# Reading mutations in an antibody Fv against a Curtobacterium metalloprotease

The starting design is an antibody Fv modelled against a Curtobacterium metalloprotease, or possibly one domain of it.

Starting design: VH: EVQLVQSGAEVKKPGESLKISCKGSGYTVTQNVIGWVRQMPGKGLEWMGLINIDNSHTEYSPSFQGQVTISADKSITTAYLQWSSLKASDTAMYYCARSPDIGGEYNISWGQGTLVTVSS VL: DIVMTQTPLSSPVTLGQPASISCRSSQSLLNELGDNFLSWLQQRPGQPPRLLIYEASNRASGVPDRFSGSGAGTDFTLKISRVEAEDVGVYYCMQELSNPVTFGGGTKVEIK

Target: MHIVVRRSGGLAGTSRGWRVDTESRDDPDAWYDLVGALPREEPVRRRRVVPDDFTWTVTVARTTVTIPGSQLDGPWAALVRRVRDEGDPD

Co-folded model of the target and the binder:
């Protein structure tokens, strides 16, 4: 499956993205485990001490979730971190 | 390639109105946002706000809310910065900026600037 | 608003020697993922700004490797390992964590 992560906002709608095709990786089952740990509901909105006012979008296969940067934690943060660390620039 | 062409220099008197433009070309389909930055003579940079040209969504820096109007005409891929009544303190260089959608890489394309001089 | 403080205000440098510019933010620029949303801009005389460094340490496309950024949280540094004549201009730090986007006051680099 394809996973795409993007952060956008700022000076002029600045956007940066990363992608991975889990089927092309050495350990695709680890990727399926990360995806399986995702909550079924969208993240609960609340303010953090260090607000990230930019918007993150996470697309898993054909489903896109929009996450305010200040709410990016838990299993979503784990997935985003791994896509950024092991994926390719998009 | 993203290119931004701004309207020419303006010399105005206090109280006059003004509308300056920033026309984009070569843009990508995933990003059509123009930001505006002011630079007063001999001073640093100040973010004024932005507009998404496709849906006219605007955001203003609190320092510029109510002081200027940011607008767009998507049929010609152009953003505008407008004053209803200029002040001498509006004398500055005004830049527009766009971040090209170049996949994973971050950059900023800038217009050439529009010098606005307001003097009595 | 996040206040960005740059030092020095002016940095006269002999050609071929290093330059170092400091930027301090009034609050951490670190997000939940550990990324630092600090950029460095260069403005040559009479020109629009140009992006040099993003996310504290990543060089933008086309930026020579003599430019490097470092730091985290609230303290950031831009270094020019060997200043060339074309490096004359004003350098700004910029935070893109919280709206409004804010800039440092600028550091003028010039050849002495």
């Amino acid at each position: 499956m394809h996973i795409v992560v993007r952060r956008s906002g700022g000076l002029a709608g600045t956007s940066r993205g990363w992608r991975v095709d889990t089927e092309s990786r050495d350990d695709p089952d680890a990727w399926y485990d990360l995806v399986g740990a995702l909550p079924r509901e969208e993240p609960v909105r609340r303010r953090r001490v260090v607000p990230d006012d930019f918007t993150w979008t996470v697309t898993v296969a054909r489903t896109t979730v929009t996450i305010p940067g200040s709410q990016l934690d838990g299993p979503w943060a784990a997935l985003v971190r791994r896509v950024r660390d092991e994926g390719d620039p998009d | 390639e993203v290119q931004l062409v701004q309207s020419g220099a303006e010399v105005k008197k206090p109280g006059e109105s003004l509308k300056i433009s920033c026309k984009g070309s070569g843009y990508t389909v995933t990003q059509n946002v123009i930001g505006w930055v002011r630079q007063m003579p001999g001073k640093g940079l100040e973010w004024m706000g932005l507009i998404n040209i496709d849906n006219s969504h605007t955001e203003y820096s609190p320092s510029f809310q109510g002081q200027v109007t940011i607008s767009a005409d998507k049929s010609i891929t152009t953003a505008y910065l407008q004053w209803s009544s200029l002040k001498a303190s509006d004398t500055a260089m005004y830049y527009c900026a766009r971040s090209p959608d170049i996949g994973g890489e971050y950059n900023i394309s800038w217009g050439q600037g529009t010098l606005v001089t307001v003097s009595s | 608003d996040i206040v960005m403080t740059q030092t020095p205000l002016s940095s006269p440098v002999t050609l071929g020697q290093p330059a170092s510019i400091s930027c301090r933010s009034s609050q951490s620029l670190l997000n939940e993922l550990g990324d630092n949303f600090l950029s460095w801009l260069q403005q040559r005389p009479g020109q629009p700004p140009r992006l040099l460094i993003y996310e504290a340490s990543n060089r933008a496309s086309g930026v020579p490797d003599r430019f490097s950024g470092s730091g985290a949280g609230t303290d950031f540094t831009l270094k020019i390992s060997r200043v060339e004549a074309e490096d004359v201009g004003v350098y700004y730090c910029m935070q893109e964590l919280s709206n409004p986007v804010t800039f440092g006051g600028g550091t003028k680099v010039e050849i002495k």

Numbering is sequential along each chain. Antibody residues are marked VH or VL, and unmarked residues belong to the target.

The target's loop residue L11 sits between the antibody chains, against VH W47, VH W110 and VL M94. CDR-H3 lies along T14 and R16, CDR-L3 follows P51 to F54, and CDR-L1 reaches the helix bearing R81 and R84. All structures and binding effects here are computed, and would need experiments to confirm them.

## VL Y54M

Can methionine replace this framework tyrosine, which rests against R16? The mutation is predicted to be strongly deleterious, leaving no reliable binding pose. A flexible chain may be a poor substitute for a flat ring here.

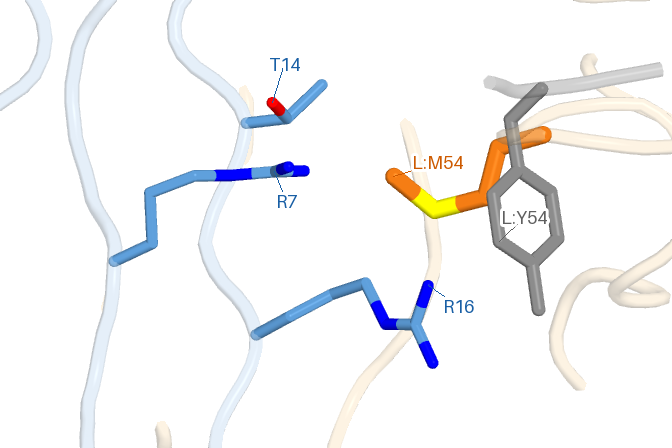
VL Y54M, with the old side chain gray, the new one orange, and target R7, T14 and R16 blue. Throughout, dashed lines are the polar contacts of just the one model drawn; the description keeps to bonds found in a majority of the models.

## VH G103R

VH G103 makes a backbone hydrogen bond with D90, so what happens when it becomes arginine? The predicted effect is beneficial, and this variant becomes the working design. Arginine packs against D90, probably supplying contact surface that glycine lacks.

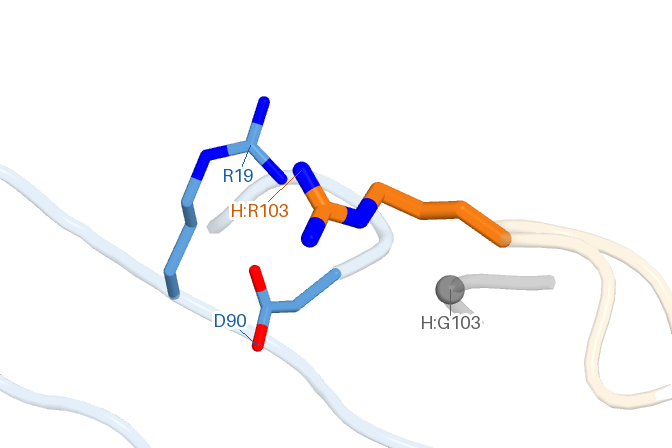
VH G103R with target R19 and D90.

## VH V33D

Would aspartate suit the spot where valine touches A12 and G13? It is predicted to be severely deleterious, and no dependable pose emerges. The likely cost is burying a charge against residues that cannot balance it.

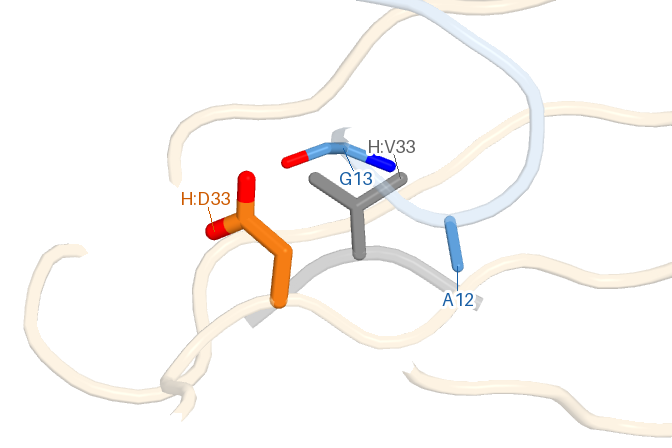
VH V33D with target A12 and G13.

## VH Y106Q

VH Y106 lies against T14 and R16; can glutamine do the same job? The prediction is strongly deleterious, with the antibody's placement uncertain. This strand seems to need the broad face of the ring.

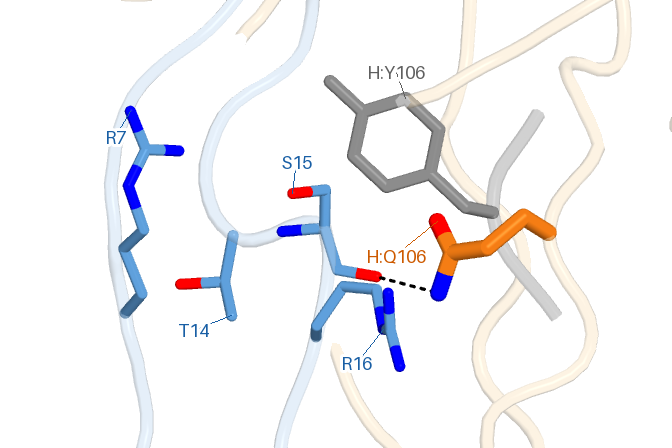
VH Y106Q with target R7, T14, S15 and R16.

## VL L33V

What if the leucine touching W56, L72, A77 and R81 shortens to valine? This is predicted to be deleterious. Valine meets V80 but loses L72 and A77, suggesting it cannot span the hydrophobic patch. Two salt bridges to R7 also disappear.

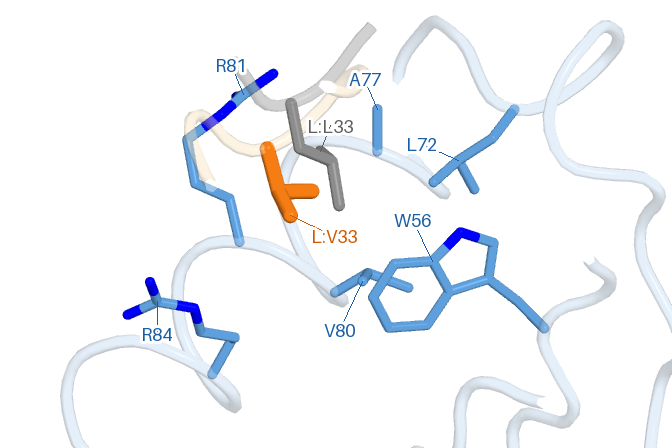
VL L33V with target W56, L72, A77, V80 and R81.

## VL Y54D

In the working design, VL Y54 only grazes R16. Would aspartate make a better partner? It is predicted to be highly deleterious, with no trustworthy pose. So slight a contact does not explain this, though the ring may support neighboring antibody loops.

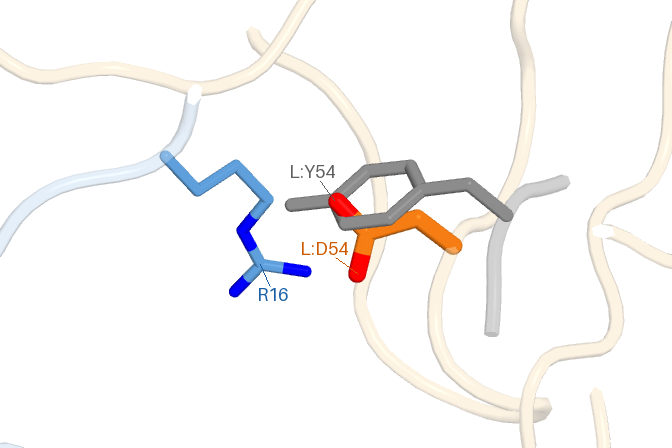
VL Y54D with target R16.

## VL E96F

VL E96 touches G10 and F54 and hydrogen-bonds to the L11 backbone. How does phenylalanine fare? The computed effect is strongly deleterious, and the pose is unresolved. The ring cannot make that hydrogen bond and may crowd the loop.

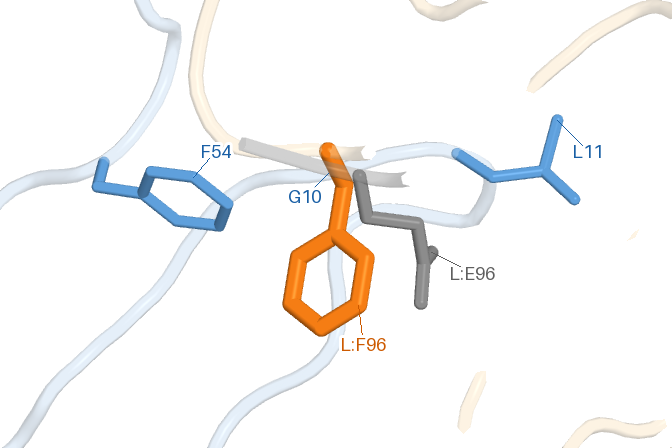
VL E96F with target G10, L11 and F54.

## VL E32K

VL E32 hydrogen-bonds to R81 through its backbone, so does reversing its charge matter? Lysine is predicted to be beneficial and joins the working design. It bonds to the S70 backbone, and its charge may suit nearby D73, although VL D35 loses a salt bridge to R7.

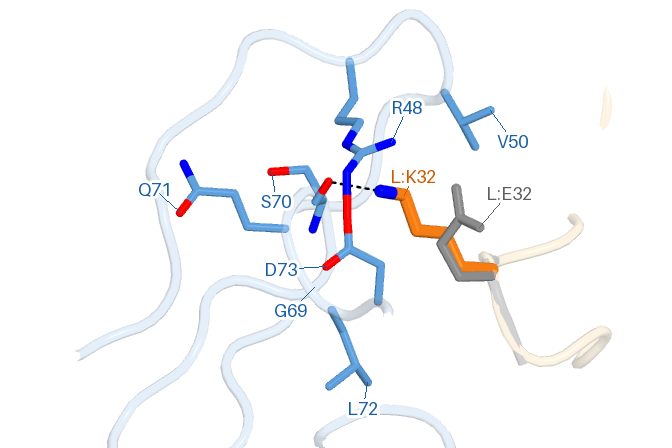
VL E32K with target S70, L72 and D73.

## VH A97I

What does isoleucine do where alanine scarcely reaches L11 and A12? It is predicted to be neutral, so alanine stays. Isoleucine packs against both, but VH V37 and VH W110 lose touch with L11, so gains and losses may cancel.

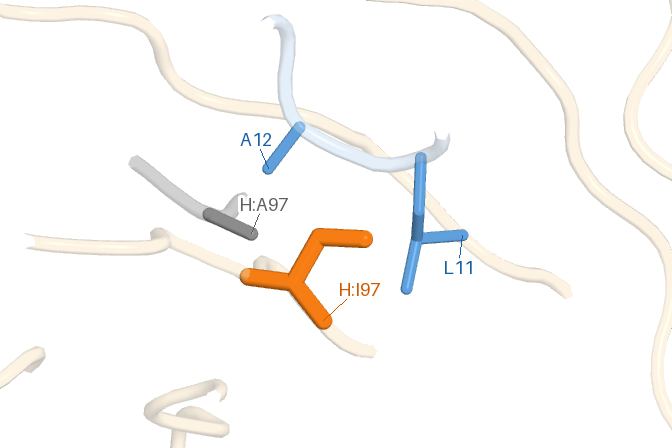
VH A97I with target L11 and A12.

## VL E96K

Could lysine take over this glutamate's contacts with G10, F54 and the L11 backbone? The swap is predicted to be severely deleterious and yields no reliable pose. Neither lysine nor phenylalanine offers a side-chain hydrogen-bond acceptor, which may be what the loop needs.

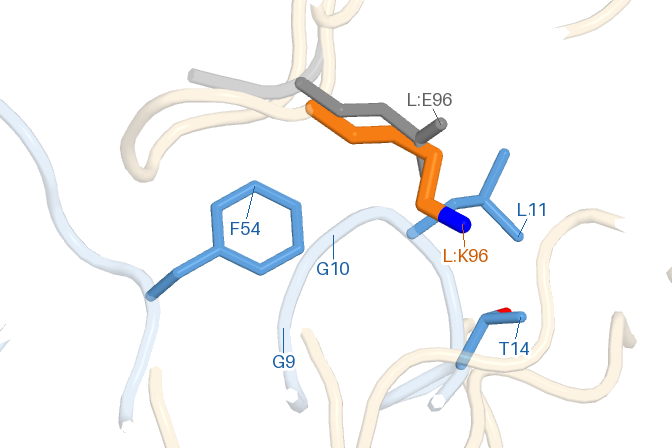
VL E96K laid onto the earlier design's pose, with target G10, L11 and F54.

## VL E55R

VL E55 forms salt bridges with R7 and R16. What follows if it becomes arginine? A strongly deleterious effect is predicted. Both bridges vanish and a positive charge sits close to R16, presumably turning attraction into repulsion.

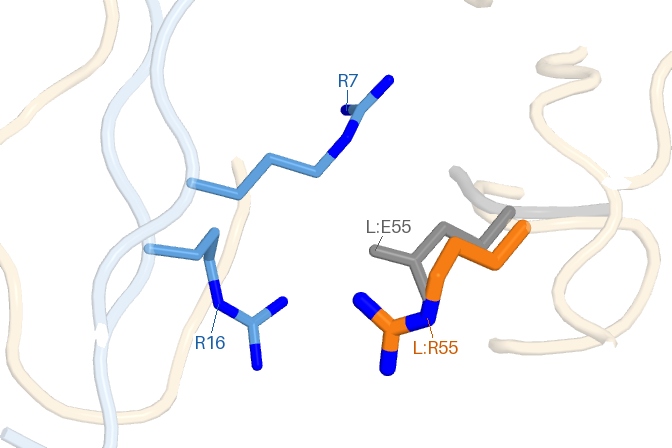
VL E55R with target R7 and R16.

## VL L33F

How does phenylalanine compare with the leucine now touching W56, L72 and R84? The prediction is neutral, and leucine remains. The ring adds A77, V80 and R81, but leucine may already cover the patch well enough.

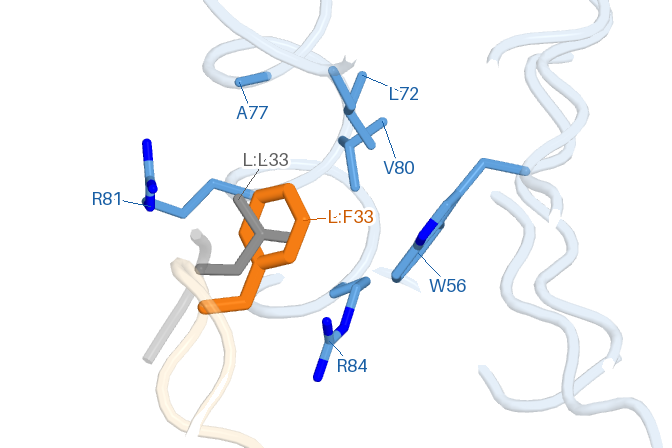
VL L33F with target W56, L72, A77, V80, R81 and R84.

## VH V33S

Can serine stand in for the valine against A12 and G13? It is predicted to be beneficial and is carried forward. Serine keeps only the G13 contact, while VH Q31 gains a hydrogen bond to the S15 backbone and VH S99 gains one to T14. A small, uncharged residue may let these neighbors settle against the strand.

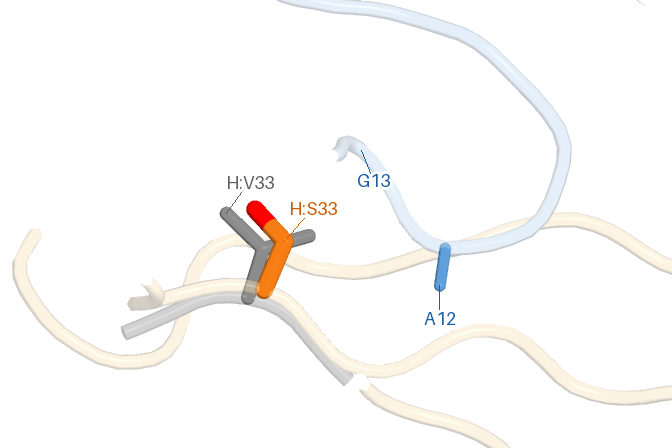
VH V33S with target A12 and G13.

## VH G35S

VH G35 just brushes L11 and A12; what does serine bring? The variant is predicted to be deleterious. Serine touches L11 and bonds to its backbone, yet VH V37 loses L11 and VH S99 loses its bond to T14. Even a small side chain may displace the loop.

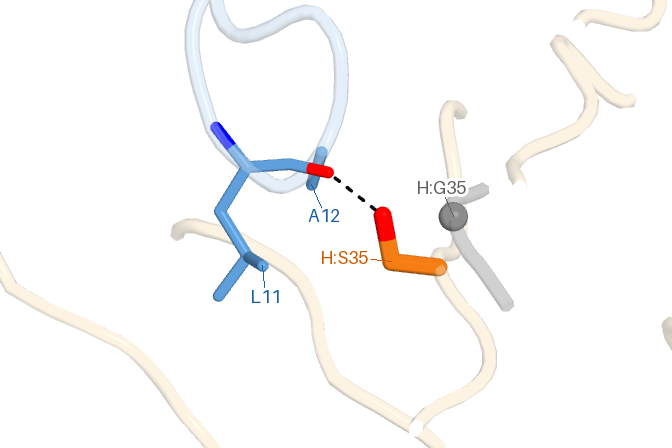
VH G35S with target L11 and A12.

## VH S99R

VH S99 touches and hydrogen-bonds to T14. Would arginine serve? It is predicted to be highly deleterious. Contact with T14 survives, but the hydrogen bond goes, as does the one from VH Q31 to S15. Bulk and positive charge probably fit poorly so near R16.

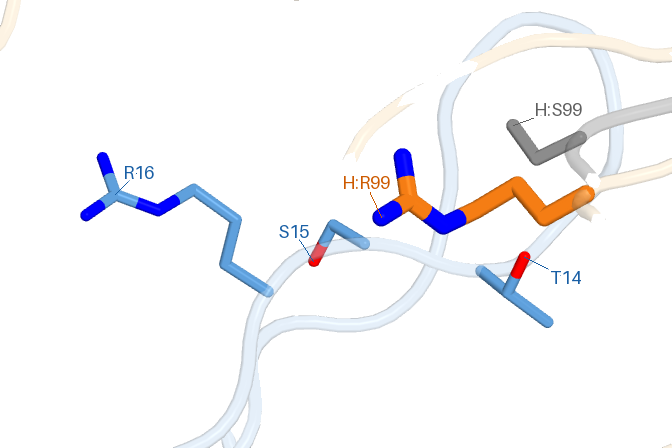
VH S99R with target T14, S15 and R16.

## VH R103I

What changes if isoleucine replaces the arginine lying against D90? The predicted result is neutral, and arginine is kept. Isoleucine touches P89 and D90, which suggests that packing matters more here than charge.

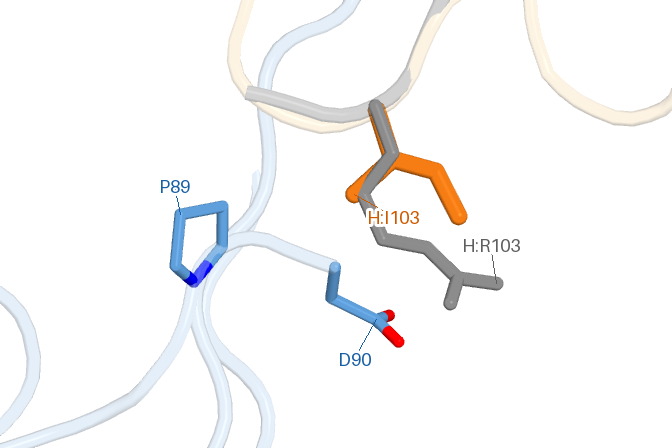
VH R103I with target P89 and D90.

## VH Q31N

VH Q31 touches S15 and bonds to its backbone, so how does the shorter asparagine compare? It is predicted to be neutral, leaving glutamine in place. Asparagine keeps the bond and also touches T14, so either amide appears to reach.

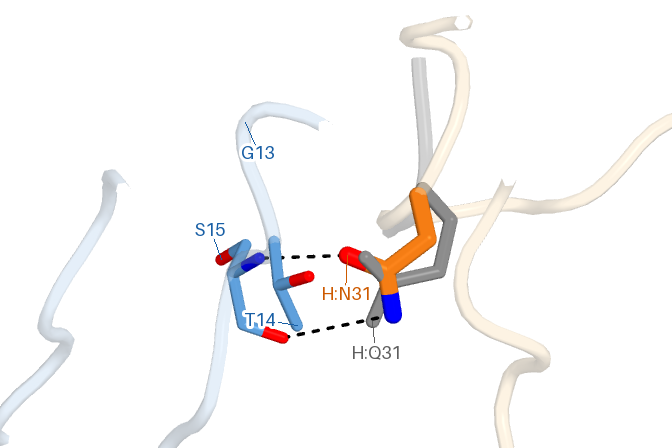
VH Q31N with target G13, T14 and S15.

## The final design and what the target wants

The best design combines VH V33S/G103R with VL E32K, a set predicted to be strongly beneficial relative to the start.

Final design: VH: EVQLVQSGAEVKKPGESLKISCKGSGYTVTQNSIGWVRQMPGKGLEWMGLINIDNSHTEYSPSFQGQVTISADKSITTAYLQWSSLKASDTAMYYCARSPDIRGEYNISWGQGTLVTVSS VL: DIVMTQTPLSSPVTLGQPASISCRSSQSLLNKLGDNFLSWLQQRPGQPPRLLIYEASNRASGVPDRFSGSGAGTDFTLKISRVEAEDVGVYYCMQELSNPVTFGGGTKVEIK

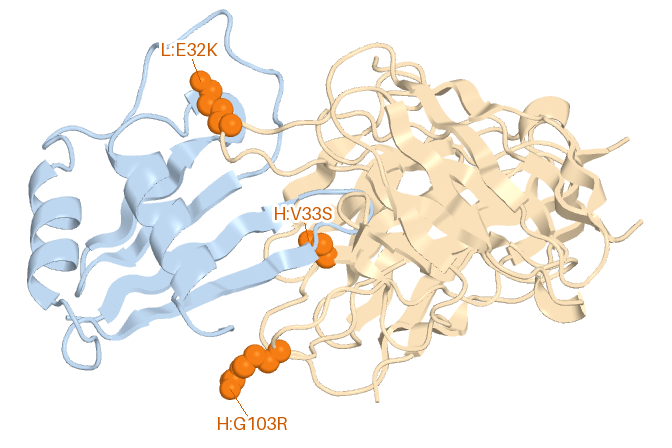
The final complex, with the target pale blue, the binder pale orange, and side chains that differ from the start as orange spheres.

The predictions favor a hydrophobic cradle for L11, lined by VH V37, VH W47, VH W110 and VL M94, with VL E96 bonding to the loop's backbone. Nearby they favor small, uncharged residues: serine at VH 33 and VH 99, and glycine at VH 35. The strands call for an amide at VH 31, an acid at VL 55 facing R7 and R16, and tyrosines at VH 106 and VL 54.

Toward the edges, the predicted preferences are leucine or phenylalanine at VL 33, arginine or isoleucine at VH 103, and lysine at VL 32, which forms a salt bridge with D73 in the final model. The predictions argue against removing either tyrosine, shortening VL 33, replacing VL E96, crowding the L11 loop, or putting aspartate at VH 33 or arginine at VL 55 or VH 99.